Designing a minibinder against bacterial ribosomal protein uL29

The site on uL29, a protein of the bacterial large ribosomal subunit, posed a problem of mixed chemistry. Along one helix, aromatic and aliphatic side chains lay among charged and polar ones, so a binder had to cover greasy surface without stranding the neighbouring charges. All structures and outcomes here were model predictions, and experiments might show otherwise.

Target sequence: MKPTEVRQLSAEELESKLKDLKAELFNLRFQLTINQLDNPMRIKAVKKDIARIKTVLRENELKDSANA

The starting binder had 94 residues and three helices: NDPNSPEKLQIKARAEYIISMAEYYVKKIKKLPQSKPKERVLKVTKKILKILYEVLDDLGKISEAELKKKFDKALDLEDELGEASKAAAAENAQ

Predicted starting complex, target first:
Amino acid sequence: MKPTEVRQLSAEELESKLKDLKAELFNLRFQLTINQLDNPMRIKAVKKDIARIKTVLRENELKDSANA
Amino acid sequence: NDPNSPEKLQIKARAEYIISMAEYYVKKIKKLPQSKPKERVLKVTKKILKILYEVLDDLGKISEAELKKKFDKALDLEDELGEASKAAAAENAQ
């Protein structure tokens, strides 16, 4: 997911995507445990997307507070 | 405390998905050779399942905000699971 695409989503959409990505990480980690994960890079990509979403959510909260 | 609010239905669906996935993989993980990383994966998974079953039990008993907090506690165990799963995968590569 590109950084510009993350910034276009609403806070509600970002929270929903965050939960879905975290659920996907459980799946990938279980697959890794039994050596059924074909592409370990998928875990890194999902973690990167999670970090981007968390950053944008924090930035949006700070902007809302600064406007007061 | 409506157990059928849109937010609670989303939490319920995600909890049920993770529970189903975890129980499926636990059966496969138990068949792996005994090791400390295997035990840790199973232990962390048991913690996750306990919290998620409590989430399902609490749907009509607590507020949306409290339910979301409890569900988020289960999600926070993902990092601990990840460390155990990496160690288990490394052990199996021997």

The first candidate combined the binder replacements I18->A, G82->R, K86->Y and A88->F. It was predicted to bind far worse than the start and was dropped. I18, on helix 1, had rested against target A23 and F26, while the other three, on helix 3, only grazed the target. No reliable binding arrangement emerged. Alanine may have left F26 poorly covered, although the three bulky additions could also have interfered.

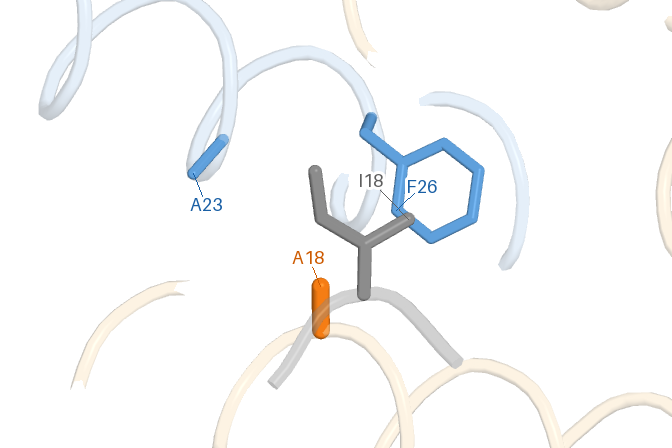
I18->A beside target A23 and F26, with the old side chain gray, the new one orange and target residues blue. Here and below, any dashes link polar atoms that lie close in one sampled model; the text counts only contacts that most of the models share.

After M21->Q, V41->N, K68->Y and L81->S, the binder was expected to hold the target much more loosely than the start, which remained the best design so far. M21 and L81 had both met target F26 and F30, V41 had touched target T33, and K68 had sat near the like charge of target K19. The complex could not be modelled with confidence. Turning three hydrophobic contacts polar plausibly outweighed any relief of repulsion.

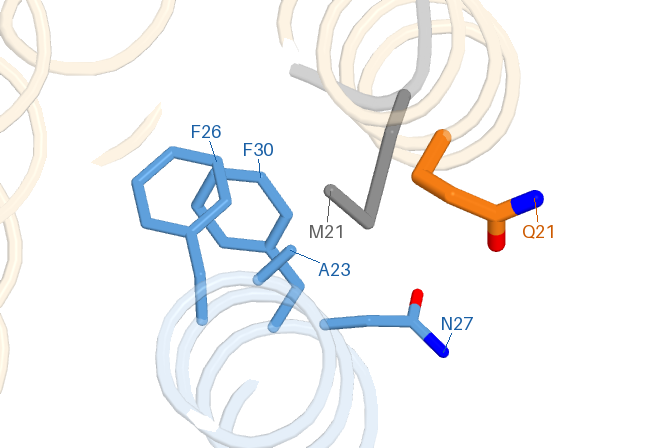
M21->Q with target A23, F26, N27 and F30.

On helix 1, R14->Y increased the predicted affinity and was carried forward. Tyrosine kept arginine's hydrogen bond to the backbone of target S16 and its contact with target K19, but exchanged the salt bridge to target D20 for packing and a hydrogen bond. Binder Q10 and Y25 gained hydrogen bonds to target S16 and N27, respectively, while binder D72 lost its salt bridge to K19. The benefit may have come from the ring itself or from a resettled helix.

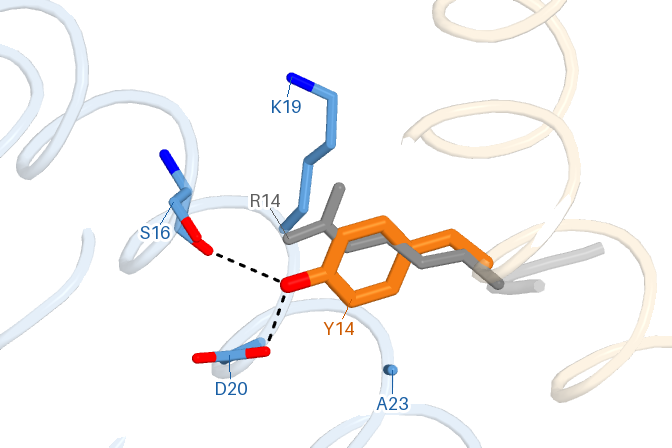
R14->Y with target S16, K19, D20 and A23.

M21->Y, also on helix 1, was computed to be affinity-reducing and was not kept. Methionine had reached target F26, N27 and F30, whereas tyrosine reached only N27. A flexible chain probably fitted against the two phenylalanines in a way that a rigid ring could not.

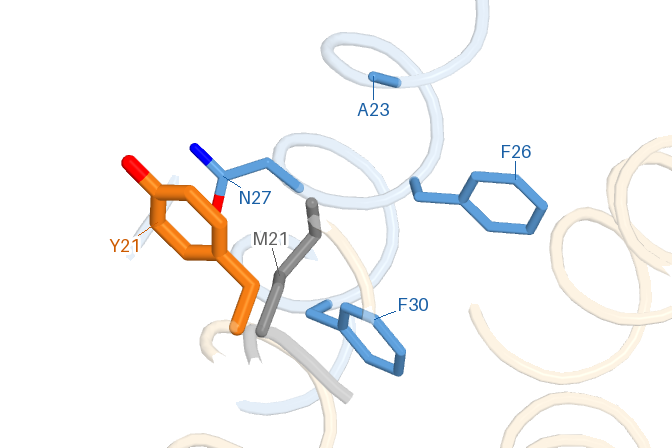
M21->Y with target A23, F26, N27 and F30.

Judged against the best design so far, N92->R conferred essentially no change in predicted binding and was not adopted. At the end of helix 3, arginine retained the contact with target N35 and added hydrogen bonds to the backbone of target L32 and T33. Such bonds compete with water, which may explain why they brought no clear gain.

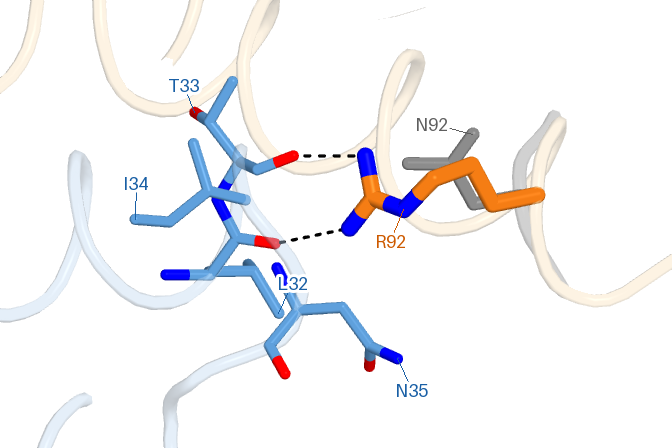
N92->R with target L32, T33, I34 and N35.

Together, E7->Q, I11->Q, K28->T and E78->F seemed to hurt modelled binding badly, and were discarded. On helix 3, E78 had formed salt bridges with target K22 and R29 while lying against L25 and F26. On helix 1, E7 had paired with target K19, I11 had brushed it, and K28 had touched target I34. Lost charge pairing was a plausible cause, but there was no dependable structure in which to check it.

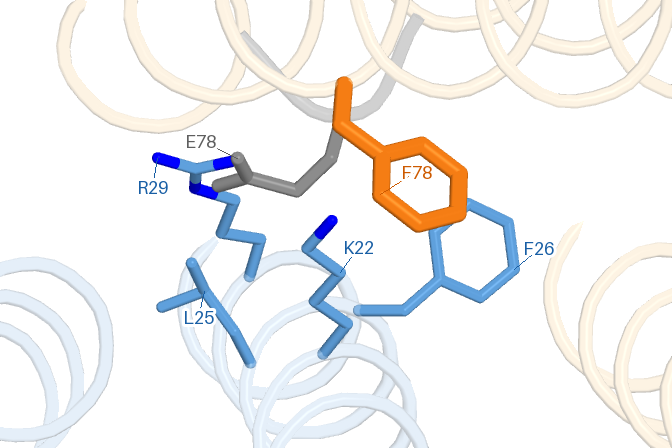
E78->F with target K22, L25, F26 and R29.

The candidate with Y25->M, E78->W, L81->D and K86->W was predicted to bind far worse and was set aside. Y25 had spanned target N27, F30, Q31 and I34, and L81 had lain against target F26, R29 and F30, while K86 was peripheral. The binder could not be placed reliably. Putting a carboxylate beside the phenylalanines while removing the salt bridges of E78 probably mismatched the chemistry at both spots.

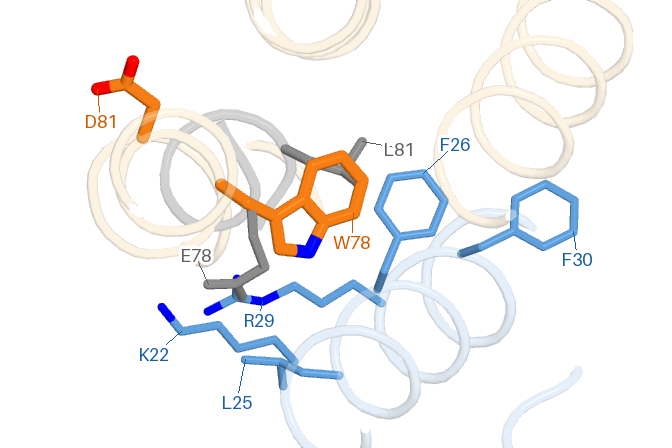
E78->W and L81->D with target K22, L25, F26, R29 and F30.

After K86->D and N92->R, both on helix 3, the binder was expected to grip more tightly than the best design so far, and both were kept. K86 had hardly reached target L32, but aspartate formed a salt bridge with target R29. R92 again bonded to the backbone of target L32 and T33, while binder Q10 and L75 lost packing against target K19 and F26, respectively. Since N92->R alone had been neutral, the new charge pair was the likelier source of the gain, alone or together with R92.

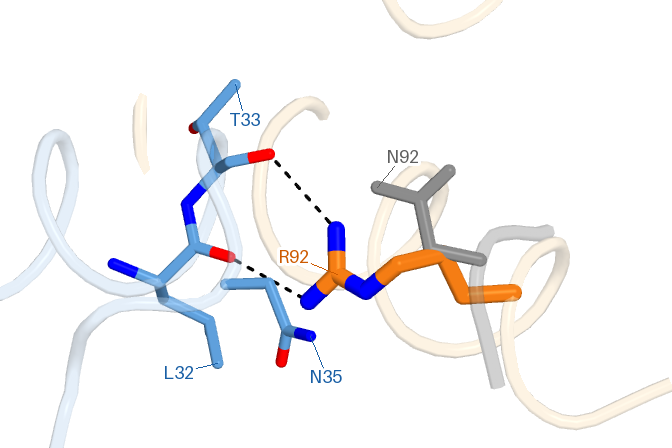
N92->R with target L32, T33 and N35.

The combination M21->Y, A22->I, Y25->H and L81->V sharply decreased the computed affinity and was dropped. All four original side chains had touched target F30, three from helix 1 and L81 from helix 3. No trustworthy complex resulted. M21->Y had already been unfavorable alone, and the others may have further distorted the pocket around that ring.

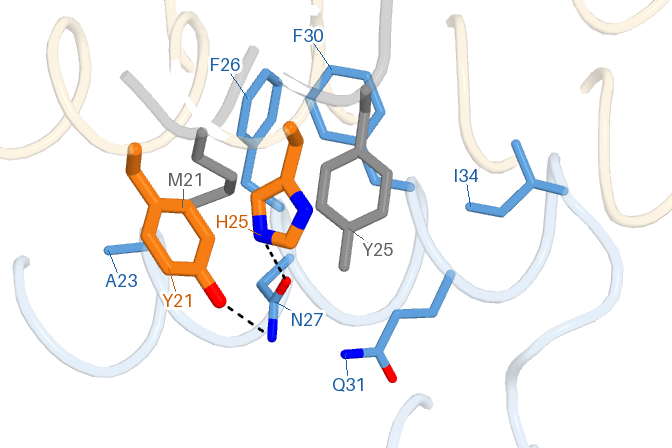
M21->Y and Y25->H with target F26, N27, F30, Q31 and I34.

A74->P was strongly affinity-reducing in the prediction, so alanine stayed. Either residue only skimmed target F26, and the one contact lost was the salt bridge from binder E78 to target K22. The contacts explained little. Proline lacks a backbone amide hydrogen and probably disturbed helix 3.

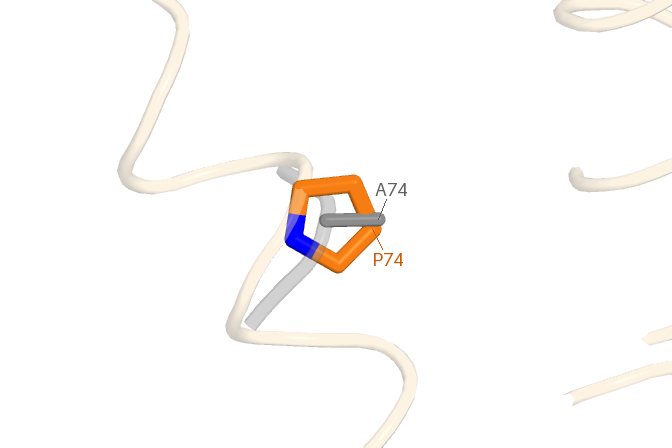
A74->P, with no target residue near enough to be drawn.

Against the best design so far, L32->F with L81->I gave greatly diminished predicted binding, and neither was kept. In the loop after helix 1, binder residue 32 shifted from target T33 to I34. Isoleucine at 81 retained target R29 and F30 but lost F26, and binder M21 lost its contact with F30. New contacts elsewhere apparently did not compensate for poorer coverage of the rings, though neither replacement was tested alone.

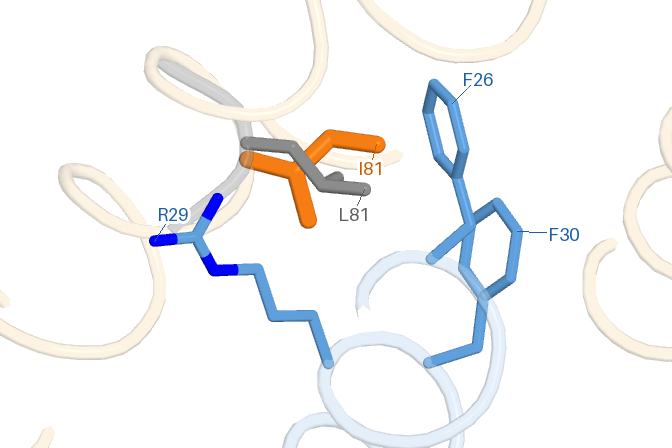
L81->I with target F26, R29 and F30.

E7->I, Y14->R, S20->G and R92->N appeared to damage modelled binding severely and were rejected. Binder position 7 lost its salt bridge to target K19, and position 92 lost its bonds to the target backbone. R14 regained its starting contacts, but binder Q10 lost its bond to target S16. Position 20 had no stable contact before or after, though glycine may have loosened helix 1, adding to the cost of undoing earlier replacements.

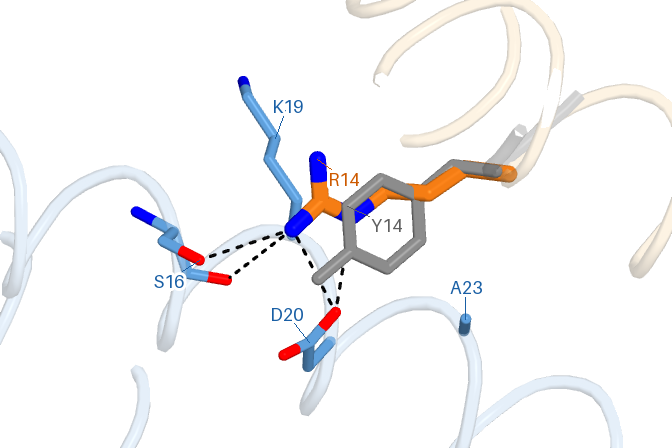
Y14->R with target S16, K19, D20 and A23.

The candidate carrying I11->L and T45->K was predicted to bind much worse and went no further. I11 had only brushed target K19, whereas T45 had reached from helix 2 to target F30. The binder's placement became uncertain. A long, charged lysine beside that covered ring was the more likely culprit.

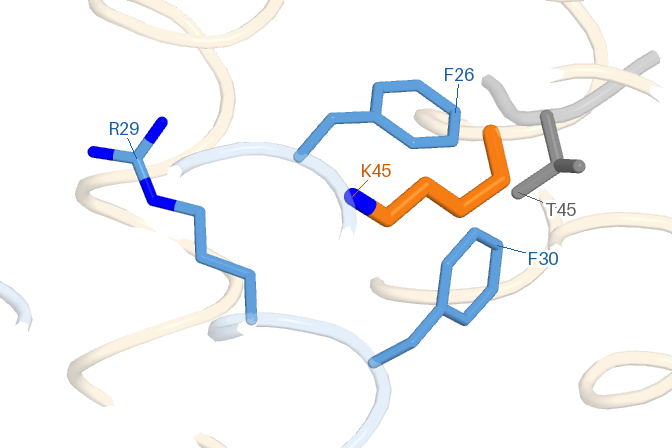
T45->K with target F26, R29 and F30.

After I29->V, K68->R, A74->T and R92->M, the computed hold on the target was far looser, and the best design so far stood. V29 still touched target T33, and R68 preserved a salt bridge to target E15. T74 made no lasting contact, M92 lost the bonds to the target backbone, and binder M21 slipped off target F30. Valine and threonine suit helices relatively poorly, so several small costs may have accumulated.

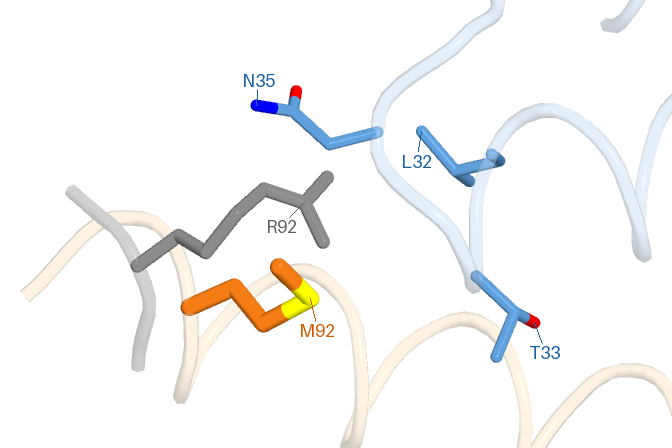
R92->M with target L32, T33 and N35.

On its own, Y25->S greatly decreased the predicted affinity, so tyrosine was retained. It had hydrogen-bonded to target N27 and covered F30, Q31 and I34, of which serine reached only F30. One helical turn away, binder M21 lost both target phenylalanines. The large ring therefore seemed to support its neighbour's packing as well as supplying its own.

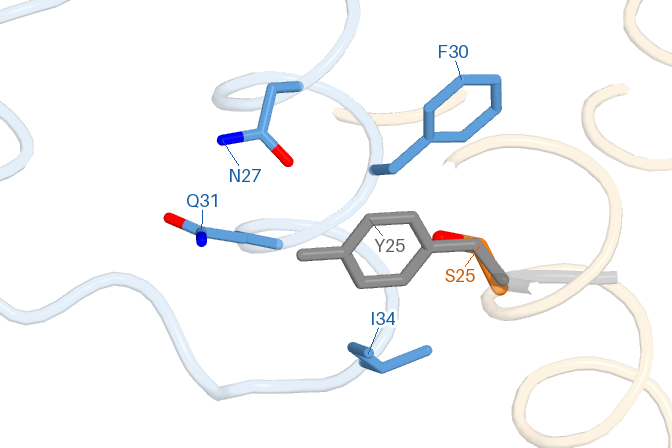
Y25->S with target N27, F30, Q31 and I34.

The set E7->A, Y14->K, G82->A and A88->V was modelled as affinity-enhancing and was kept. K14 hydrogen-bonded to target S16, lay against K19 and formed a salt bridge with D20. A7 gave up the pairing with target K19, but binder D72 took it over. On helix 3, A82 and V88 added packing against target R29 and T33, respectively, and L75 recovered target F26, although E78 lost its bridge to target K22. Filling small gaps may have helped, but no single replacement could be credited.

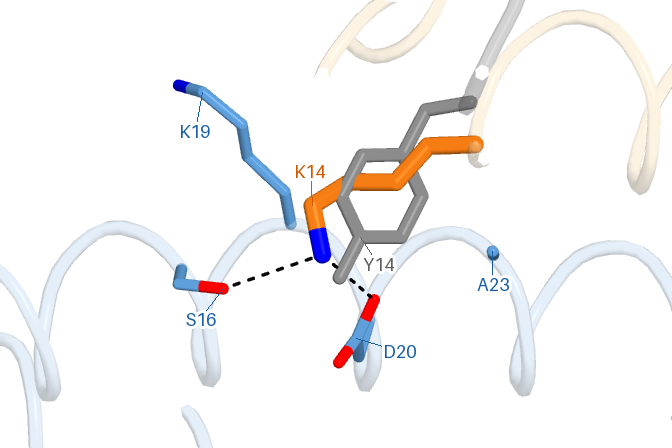
Y14->K with target S16, K19, D20 and A23.

That candidate was the best overall, with a confidently modelled interface and far better predicted binding than the start. It differed from the start by E7->A, R14->K, G82->A, K86->D, A88->V and N92->R.

Final sequence: NDPNSPAKLQIKAKAEYIISMAEYYVKKIKKLPQSKPKERVLKVTKKILKILYEVLDDLGKISEAELKKKFDKALDLEDELAEASDAVAAERAQ

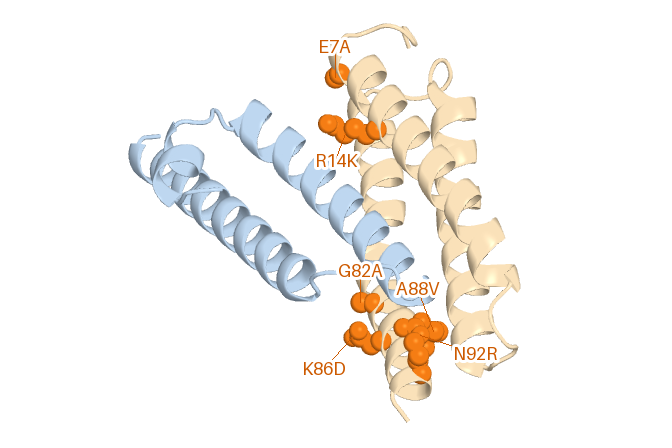
The final complex, with the target pale blue, the binder pale orange and side chains that differ from the start as orange spheres.

Overall, the predictions favored a close hydrophobic fit around target F26 and F30, supplied by binder I18, M21, A22, Y25, T45, I48 and L81. Single replacements gave the clearest evidence, favoring flexible methionine over tyrosine at 21 and large tyrosine over serine at 25. Around this core, the preferred design matched charges, with binder K14 facing target D20, D72 facing target K19, and E78 and D86 facing target R29. Position 14 did not require a charge, since tyrosine also served. Small nonpolar residues at 82 and 88 and a backbone-bonding arginine at 92 featured in gains only in combination. The predictions disfavored proline within helix 3, and candidates that shrank, reshaped or added charge to the core or replaced E78 with an aromatic residue.